A nanobody against a clostridial HPr domain-containing protein

The nanobody covers a largely hydrophobic patch on an HPr domain-containing protein from Clostridia, where helical side chains lie beside a beta strand and its neighbouring loops. All structures and binding outcomes here are computed predictions, not measurements.

Target sequence: MKEFNVYLNSIDKVKNFVEKMSKYPFDIDIVSGRYVIDAKSIMGIFSLNLENQLTVIPHTEDEEALSKFSDDIKEYIA

Starting nanobody: ELQLVESGGGLVQAGGSLTVSCAASGFVFSIRVMGWSRQAPGKERELVAMINRGGLIEYADTVEGRFTISRDNAKNTLYLQMNSLKPEDTAMYYCVALVFRRRGDDYVSVYYWGQGTQVTVSG

This is the structural model for those sequences.
Amino acid sequence: MKEFNVYLNSIDKVKNFVEKMSKYPFDIDIVSGRYVIDAKSIMGIFSLNLENQLTVIPHTEDEEALSKFSDDIKEYIA
Amino acid sequence: ELQLVESGGGLVQAGGSLTVSCAASGFVFSIRVMGWSRQAPGKERELVAMINRGGLIEYADTVEGRFTISRDNAKNTLYLQMNSLKPEDTAMYYCVALVFRRRGDDYVSVYYWGQGTQVTVSG
């Protein structure tokens, strides 16, 4: 399962990230310590400490989807 | 028992103002992300305002500059002041709270919603 380490350390990044994640048909988790939230939920992300590095997990095994996802997430990579 | 109770809705003329309130109980109010969501007839729910623990606020573009979210931690009450109201603001307004619950070794988000308060903007 692919994981991506990101920083979402501004509200503009959070808004743009959620917009991008919301277009995917598969579930996407964000993990911060023991907290797991829906990457498509701006309220969920808004509750995290955004100064911390976050782990993003797209729940798909489709290699074509993962390639597209990797391109979309590149600007947020820690 | 977690409860969110909205009040203050009603009928108002276009250009008018209205404040809705949400009384919260059953959780530690001051540390939660809270928000207001609305649903107009035939439309999906839209998050219009949210506020986090640190007081960081975000609005939907459709209401920014006209709506103000605030919280009173002493009264466990969330507010939405709505100014310059338009007919398209007509909707059921819901208070929403995000709470983390333990599930196994992790904490997951759970959303709680009130019953809603109707705001109708005429004219």

Numbering is sequential along each chain, not by an antibody scheme. At the start, CDR1 and CDR2 lie over target Met43 and Phe46, while CDR3 reaches from Met43 to the target's Tyr35, Val36 and Ile37 strand. Each mutant is compared with its parent, the best design so far.

For G35L, the prediction is much weaker binding than the parent's. Binder Gly35, in CDR1, only grazes target Met43, and the mutant has no reliable pose. There is probably no room for a leucine here.

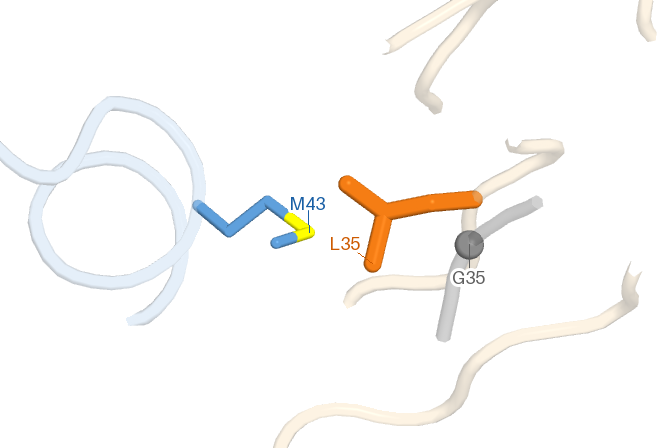
G35L beside target Met43, with the old residue gray, the new one orange and the target blue. These views use one predicted model apiece and draw its polar contacts as dashes; only those that persist from model to model count as bonds in the text.

The predicted interaction between the target and the L98F/F100W mutant suffers badly. In the parent's CDR3, Leu98 rests on target Met43, and Phe100 on target Tyr35, Ile37 and Ser47. The mutant cannot be placed with confidence. Two enlarged side chains may overfill this space, though either could be responsible.

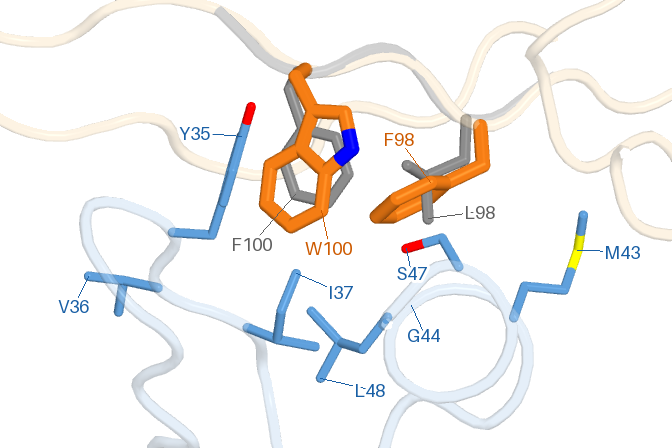
L98F/F100W with target Tyr35, Ile37, Met43 and Ser47.

Per the model, V33N/S109L probably impairs recognition of the target. Binder Val33, in CDR1, sits against target Met43, Phe46 and Ser47, while Ser109 in CDR3 brushes target Val36 and Ile37. Without a dependable pose, lost hydrophobic packing at one site cannot be told from crowding at the other.

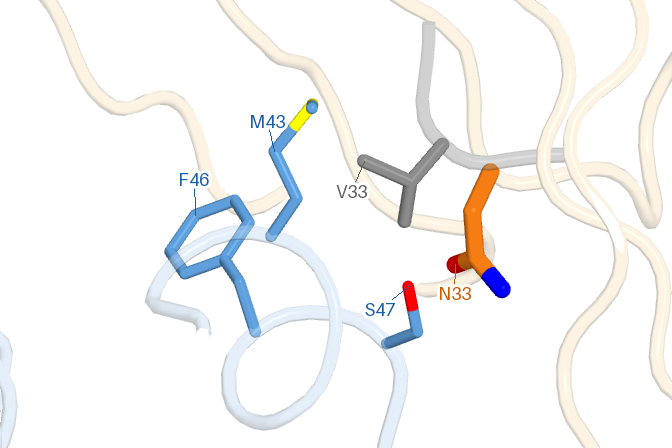
V33N with target Met43, Phe46 and Ser47.

After V33T/Y107L, predicted binding improves. Binder Thr33 trades valine's packing for a hydrogen bond to target Ser47. In CDR3, Leu107 does what tyrosine did, making backbone hydrogen bonds with target Arg34 and Val36 and lying against Arg34 and Tyr35. A hydroxyl on a valine-sized side chain is a plausible source of the gain, but neither mutation is isolated. Both carry forward.

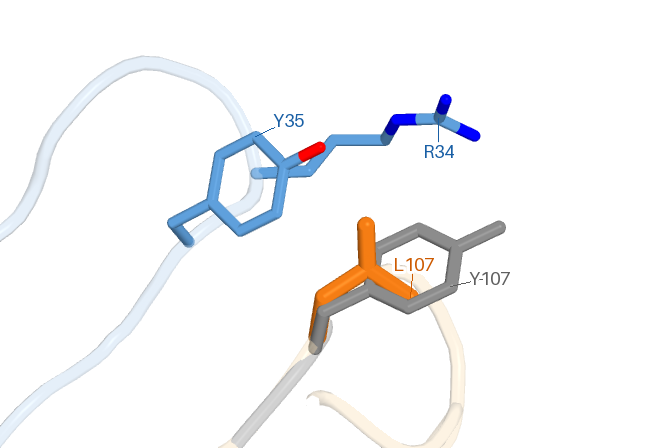
Y107L with target Arg34 and Tyr35.

Against the parent, T33L/I57V likely loses on predicted binding, and heavily. Leucine cannot keep the hydrogen bond from binder Thr33 to target Ser47, and no convincing pose emerges. Since Ile57 in CDR2 hardly reaches target Phe46, I suspect the larger, nonpolar residue at binder position 33, though the pairing leaves that open.

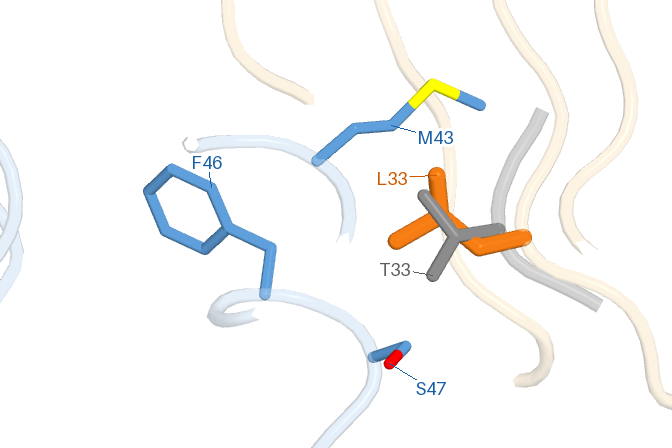
T33L with target Met43, Phe46 and Ser47.

Bearing E58L, the nanobody is predicted to bind much more strongly. Glu58 in CDR2 forms a salt bridge with target Lys15, but also lies against target Ile11 and Phe46. Leucine gives up the bridge and nestles among target Ile11, Ile42 and Phe46. Burying a carboxylate here probably costs more than the bridge repays. Elsewhere, binder Leu98 gains target Ser47, while binder Met50 and Asn52 ease off target Ile42 and Phe46, respectively. This becomes the parent.

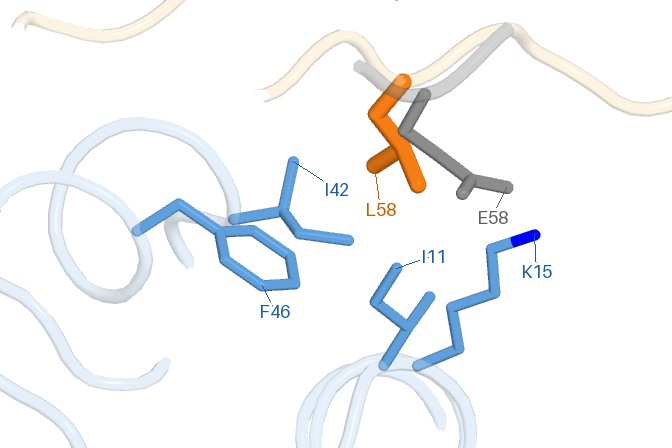
E58L with target Ile11, Lys15, Ile42 and Phe46.

For S109H, the computed call is greatly weakened binding. Binder Ser109 pairs its backbone with target Val36 and touches Ile37. Histidine reaches target Gly44 and hydrogen-bonds to Ser47, but the backbone pairing disappears, as do the bonds from binder Thr33 to target Ser47 and binder Tyr111 to target Gly44. The ring seems to wedge itself in at its neighbours' expense.

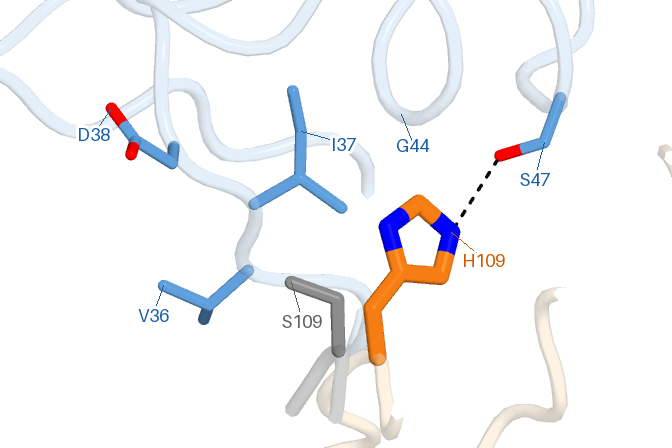
S109H with target Val36, Ile37, Gly44 and Ser47.

The modelled interaction between the target and the L98H/S109G mutant benefits. Binder His98 keeps leucine's contact with target Met43, adds Gly44 and hydrogen-bonds to Ser47. Binder Gly109 leaves target Ile37 but retains the backbone bond to Val36. Glycine may make room for a ring that can both pack and bond, so the credit belongs to the pair, and both are kept.

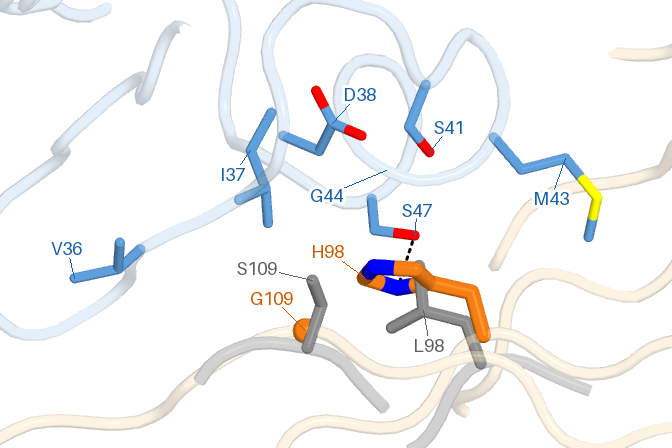
L98H/S109G with target Val36, Ile37, Met43, Gly44 and Ser47.

According to the model, L56W/L107M probably impairs recognition. Leu56 in CDR2 covers target Ile11 and Phe46, and tryptophan spreads further, onto target Asn9, Ser10 and Leu50. Binder Met107 reproduces leucine's contacts. The contacts do not explain the loss, but a wider footprint evidently does not guarantee a better prediction.

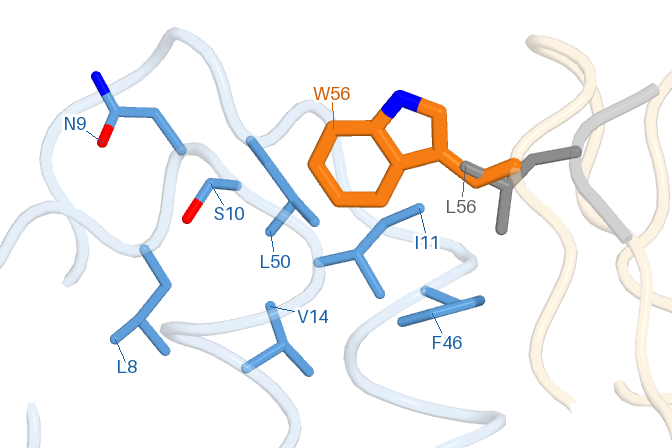
L56W with target Asn9, Ser10, Ile11, Phe46 and Leu50.

After D106Y/L107Y, predicted binding remains comparable, and the parent stays. In CDR3, Tyr106 keeps aspartate's contact with target Val36 and adds Arg34. Binder Tyr107 stops leaning on that arginine but preserves the backbone bonds, and binder His98 slips off target Met43. This stretch may depend more on its backbone than on its side chains.

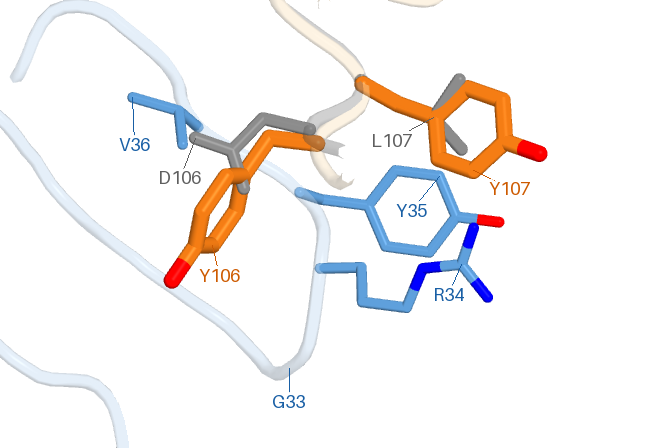
D106Y/L107Y with target Arg34, Tyr35 and Val36.

Set against the parent, Y111H likely wins on predicted binding. Tyr111 in CDR3 hydrogen-bonds to target Ser41 and presses against Ser41 and Met43. Histidine keeps only the hydrogen bond, which suggests that the bond is what counts and that a smaller ring makes it more comfortably. The mutation carries forward.

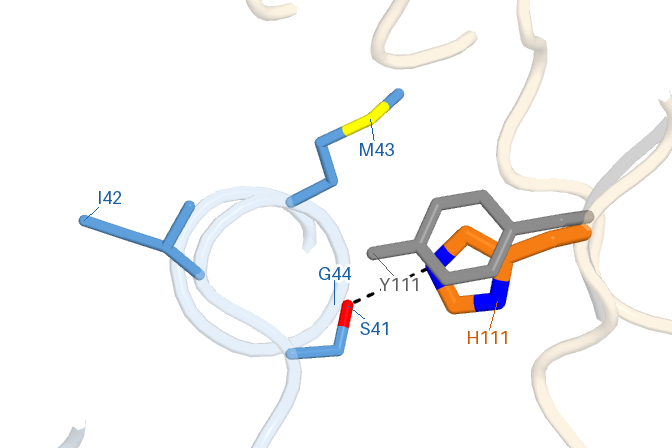
Y111H with target Ser41, Ile42, Met43 and Gly44.

Carrying L56R/A97G, the nanobody is expected to bind less strongly. Binder Arg56 still contacts target Ile11 and Phe46, and CDR3 position 97 remains at the fringe of target Met43. The loss comes despite a new salt bridge from binder Asp61 to target Lys15. Either a charge on the hydrophobic patch or a more flexible CDR3 base could account for it.

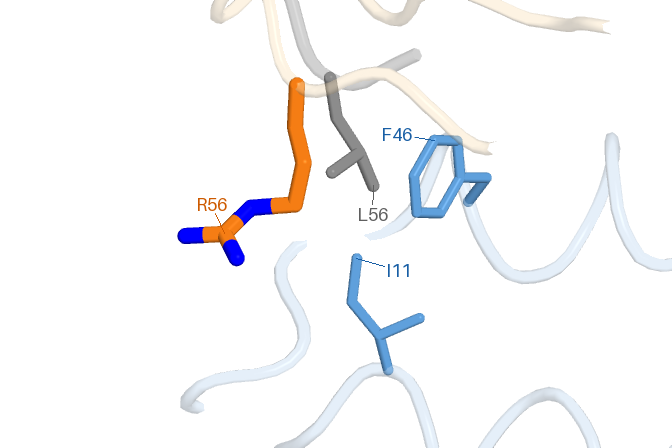
L56R with target Ile11 and Phe46.

For A97Y/G109F, the prediction is far weaker binding. In the parent, Ala97 scarcely meets target Met43 and Gly109 pairs with the backbone of target Val36. The mutant finds no trustworthy pose. Phenylalanine may push CDR3 off the strand, though the tyrosine could also disturb the loop's base.

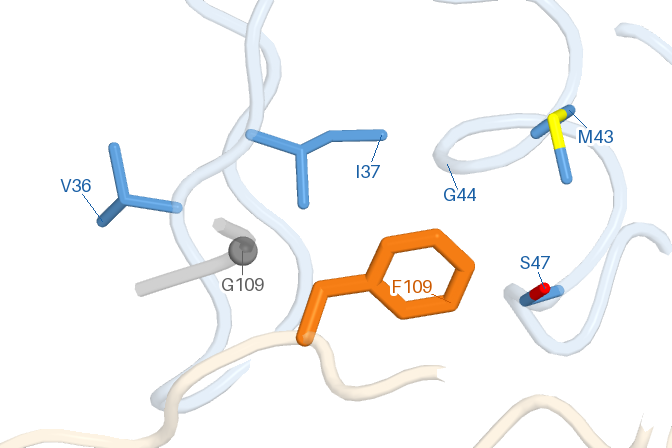
G109F with target Val36, Ile37, Met43, Gly44 and Ser47.

The computed interaction between the target and the G104Q/G109I mutant suffers severely. Gly104 in CDR3 has no lasting target contact, whereas binder Gly109 bonds to target Val36. The mutant's placement is uncertain. Crowding by isoleucine would fit the other bulky replacements at binder position 109, although the loop may also need Gly104's flexibility.

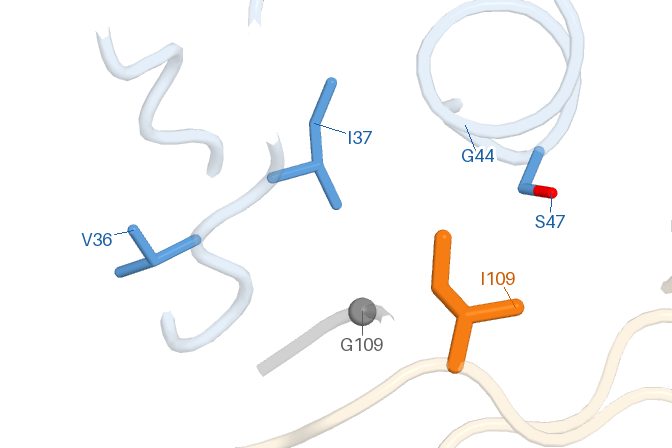
G109I with target Val36, Ile37, Gly44 and Ser47.

Per the model, R101E probably leaves recognition intact. Neither arginine nor glutamate at this CDR3 position engages the target consistently, which presumably explains why reversing the charge matters so little. Binder Asn52 loses its packing against target Phe46 without evident cost, and the parent is retained.

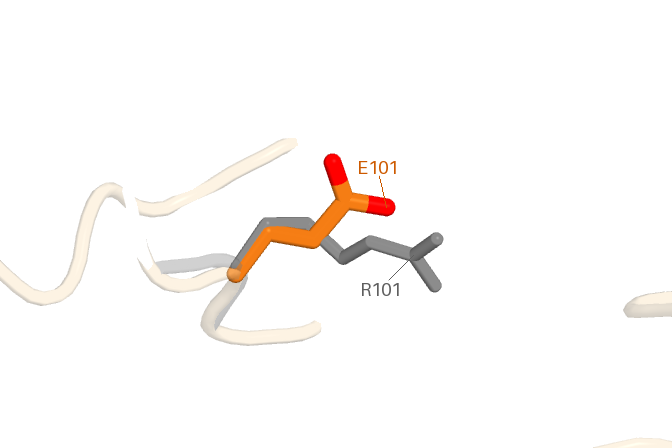
R101E, with no target residue near enough to be drawn.

After L56E/L107I, predicted binding deteriorates sharply. Where binder Leu56 covers target Ile11 and Phe46, glutamate only skims Phe46. Binder Ile107 keeps the backbone bonds and lies against target Arg34 and Tyr35. Lost hydrophobic cover in CDR2 is therefore the likelier cause, though it is not tested alone.

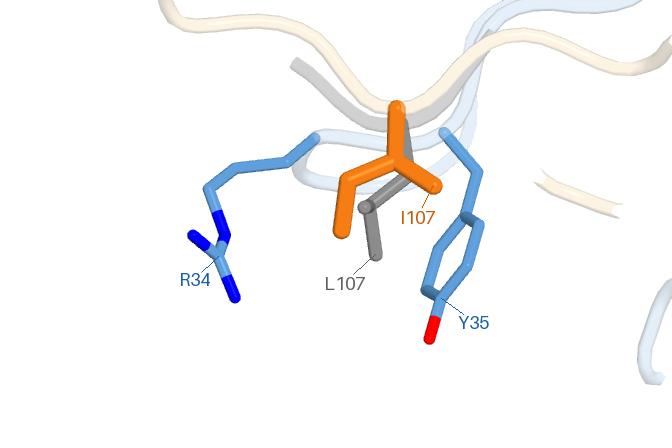
L107I with target Arg34 and Tyr35.

Against the parent, D105Q likely ties on predicted binding and is not kept. This CDR3 residue hydrogen-bonds to target Arg34 through its backbone, which glutamine can do just as aspartate does. Binder Leu107 picks up packing against that arginine, to no clear benefit.

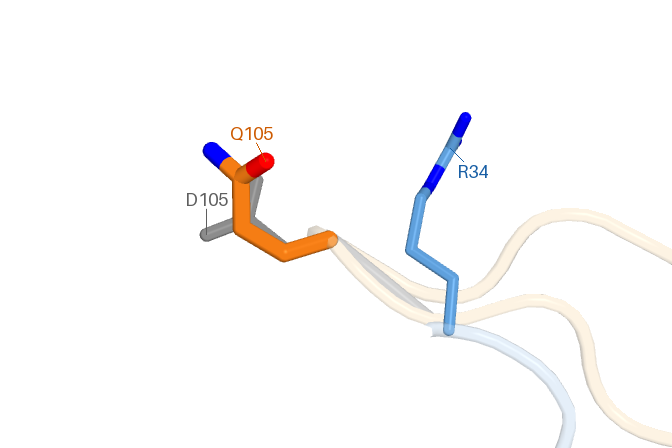
D105Q with target Arg34.

Bearing L56F, the nanobody is predicted to bind with about unchanged strength. Binder Phe56 covers target Ile11 and Phe46 as leucine does, while binder Asn52 and Leu58 lose their packing against target Phe46. The ring seems merely to redistribute contact over the patch, and leucine stays.

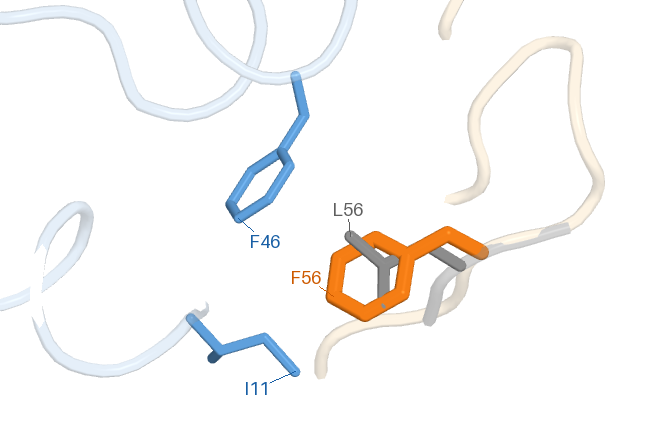
L56F with target Ile11 and Phe46.

For H111W, the computed call is much weaker binding than the parent's. Tryptophan lies against target Ser41 and Met43 but lacks the hydrogen bond that binder His111 makes to that serine. Tyrosine and histidine both make the bond, so the bulkier indole probably cannot line up its donor, and packing appears to be no substitute.

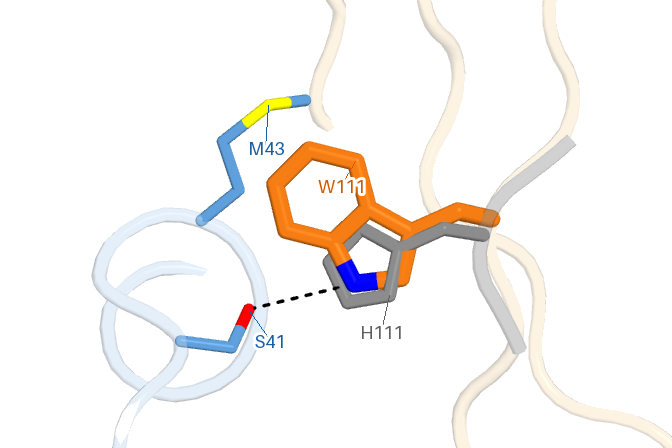
H111W with target Ser41 and Met43.

The best design overall is V33T/E58L/L98H/Y107L/S109G/Y111H, which has a confidently modelled interface and is predicted to bind far better than the start.

Final nanobody: ELQLVESGGGLVQAGGSLTVSCAASGFVFSIRTMGWSRQAPGKERELVAMINRGGLILYADTVEGRFTISRDNAKNTLYLQMNSLKPEDTAMYYCVAHVFRRRGDDLVGVHYWGQGTQVTVSG

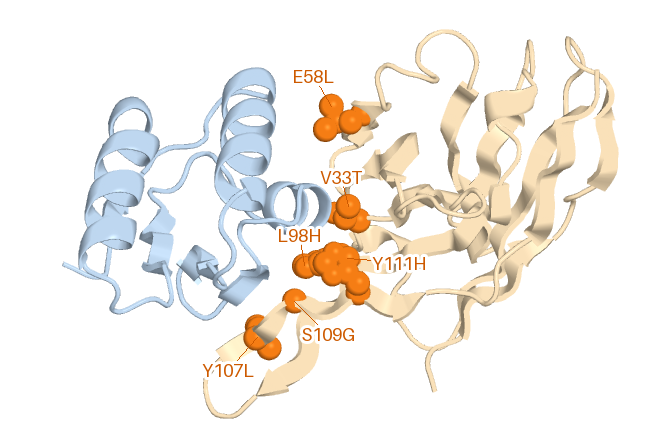
The final complex, with the target pale blue, the binder pale orange and the side chains that differ from the start as orange spheres.

The predictions favor hydrophobic cover over the target's helices. Binder Leu47, Met50 and Val96 surround target Met43, while binder Leu56 and Leu58 cover the patch around target Ile11, Ile42 and Phe46. Leucine is preferred to glutamate at binder position 58, even at the price of a salt bridge, and either leucine or phenylalanine serves at 56. The target's serines appear to want compact polar partners, with binder Thr33 and His98 bonding to target Ser47, and binder His111 to target Ser41.

Along the target's strand, the favored design keeps binder Phe100 against target Tyr35 and Ile37, and pairs the backbone of binder positions 107 and 109 with target Arg34 and Val36. That pairing survives several side chains at 107, but 109 is best kept tiny. The single mutations argue against bulk at binder positions 35 and 109 and against tryptophan at 111. Less directly, the double mutants warn against charge or tryptophan at 56, asparagine or leucine at 33, and enlarging 98 and 100 together.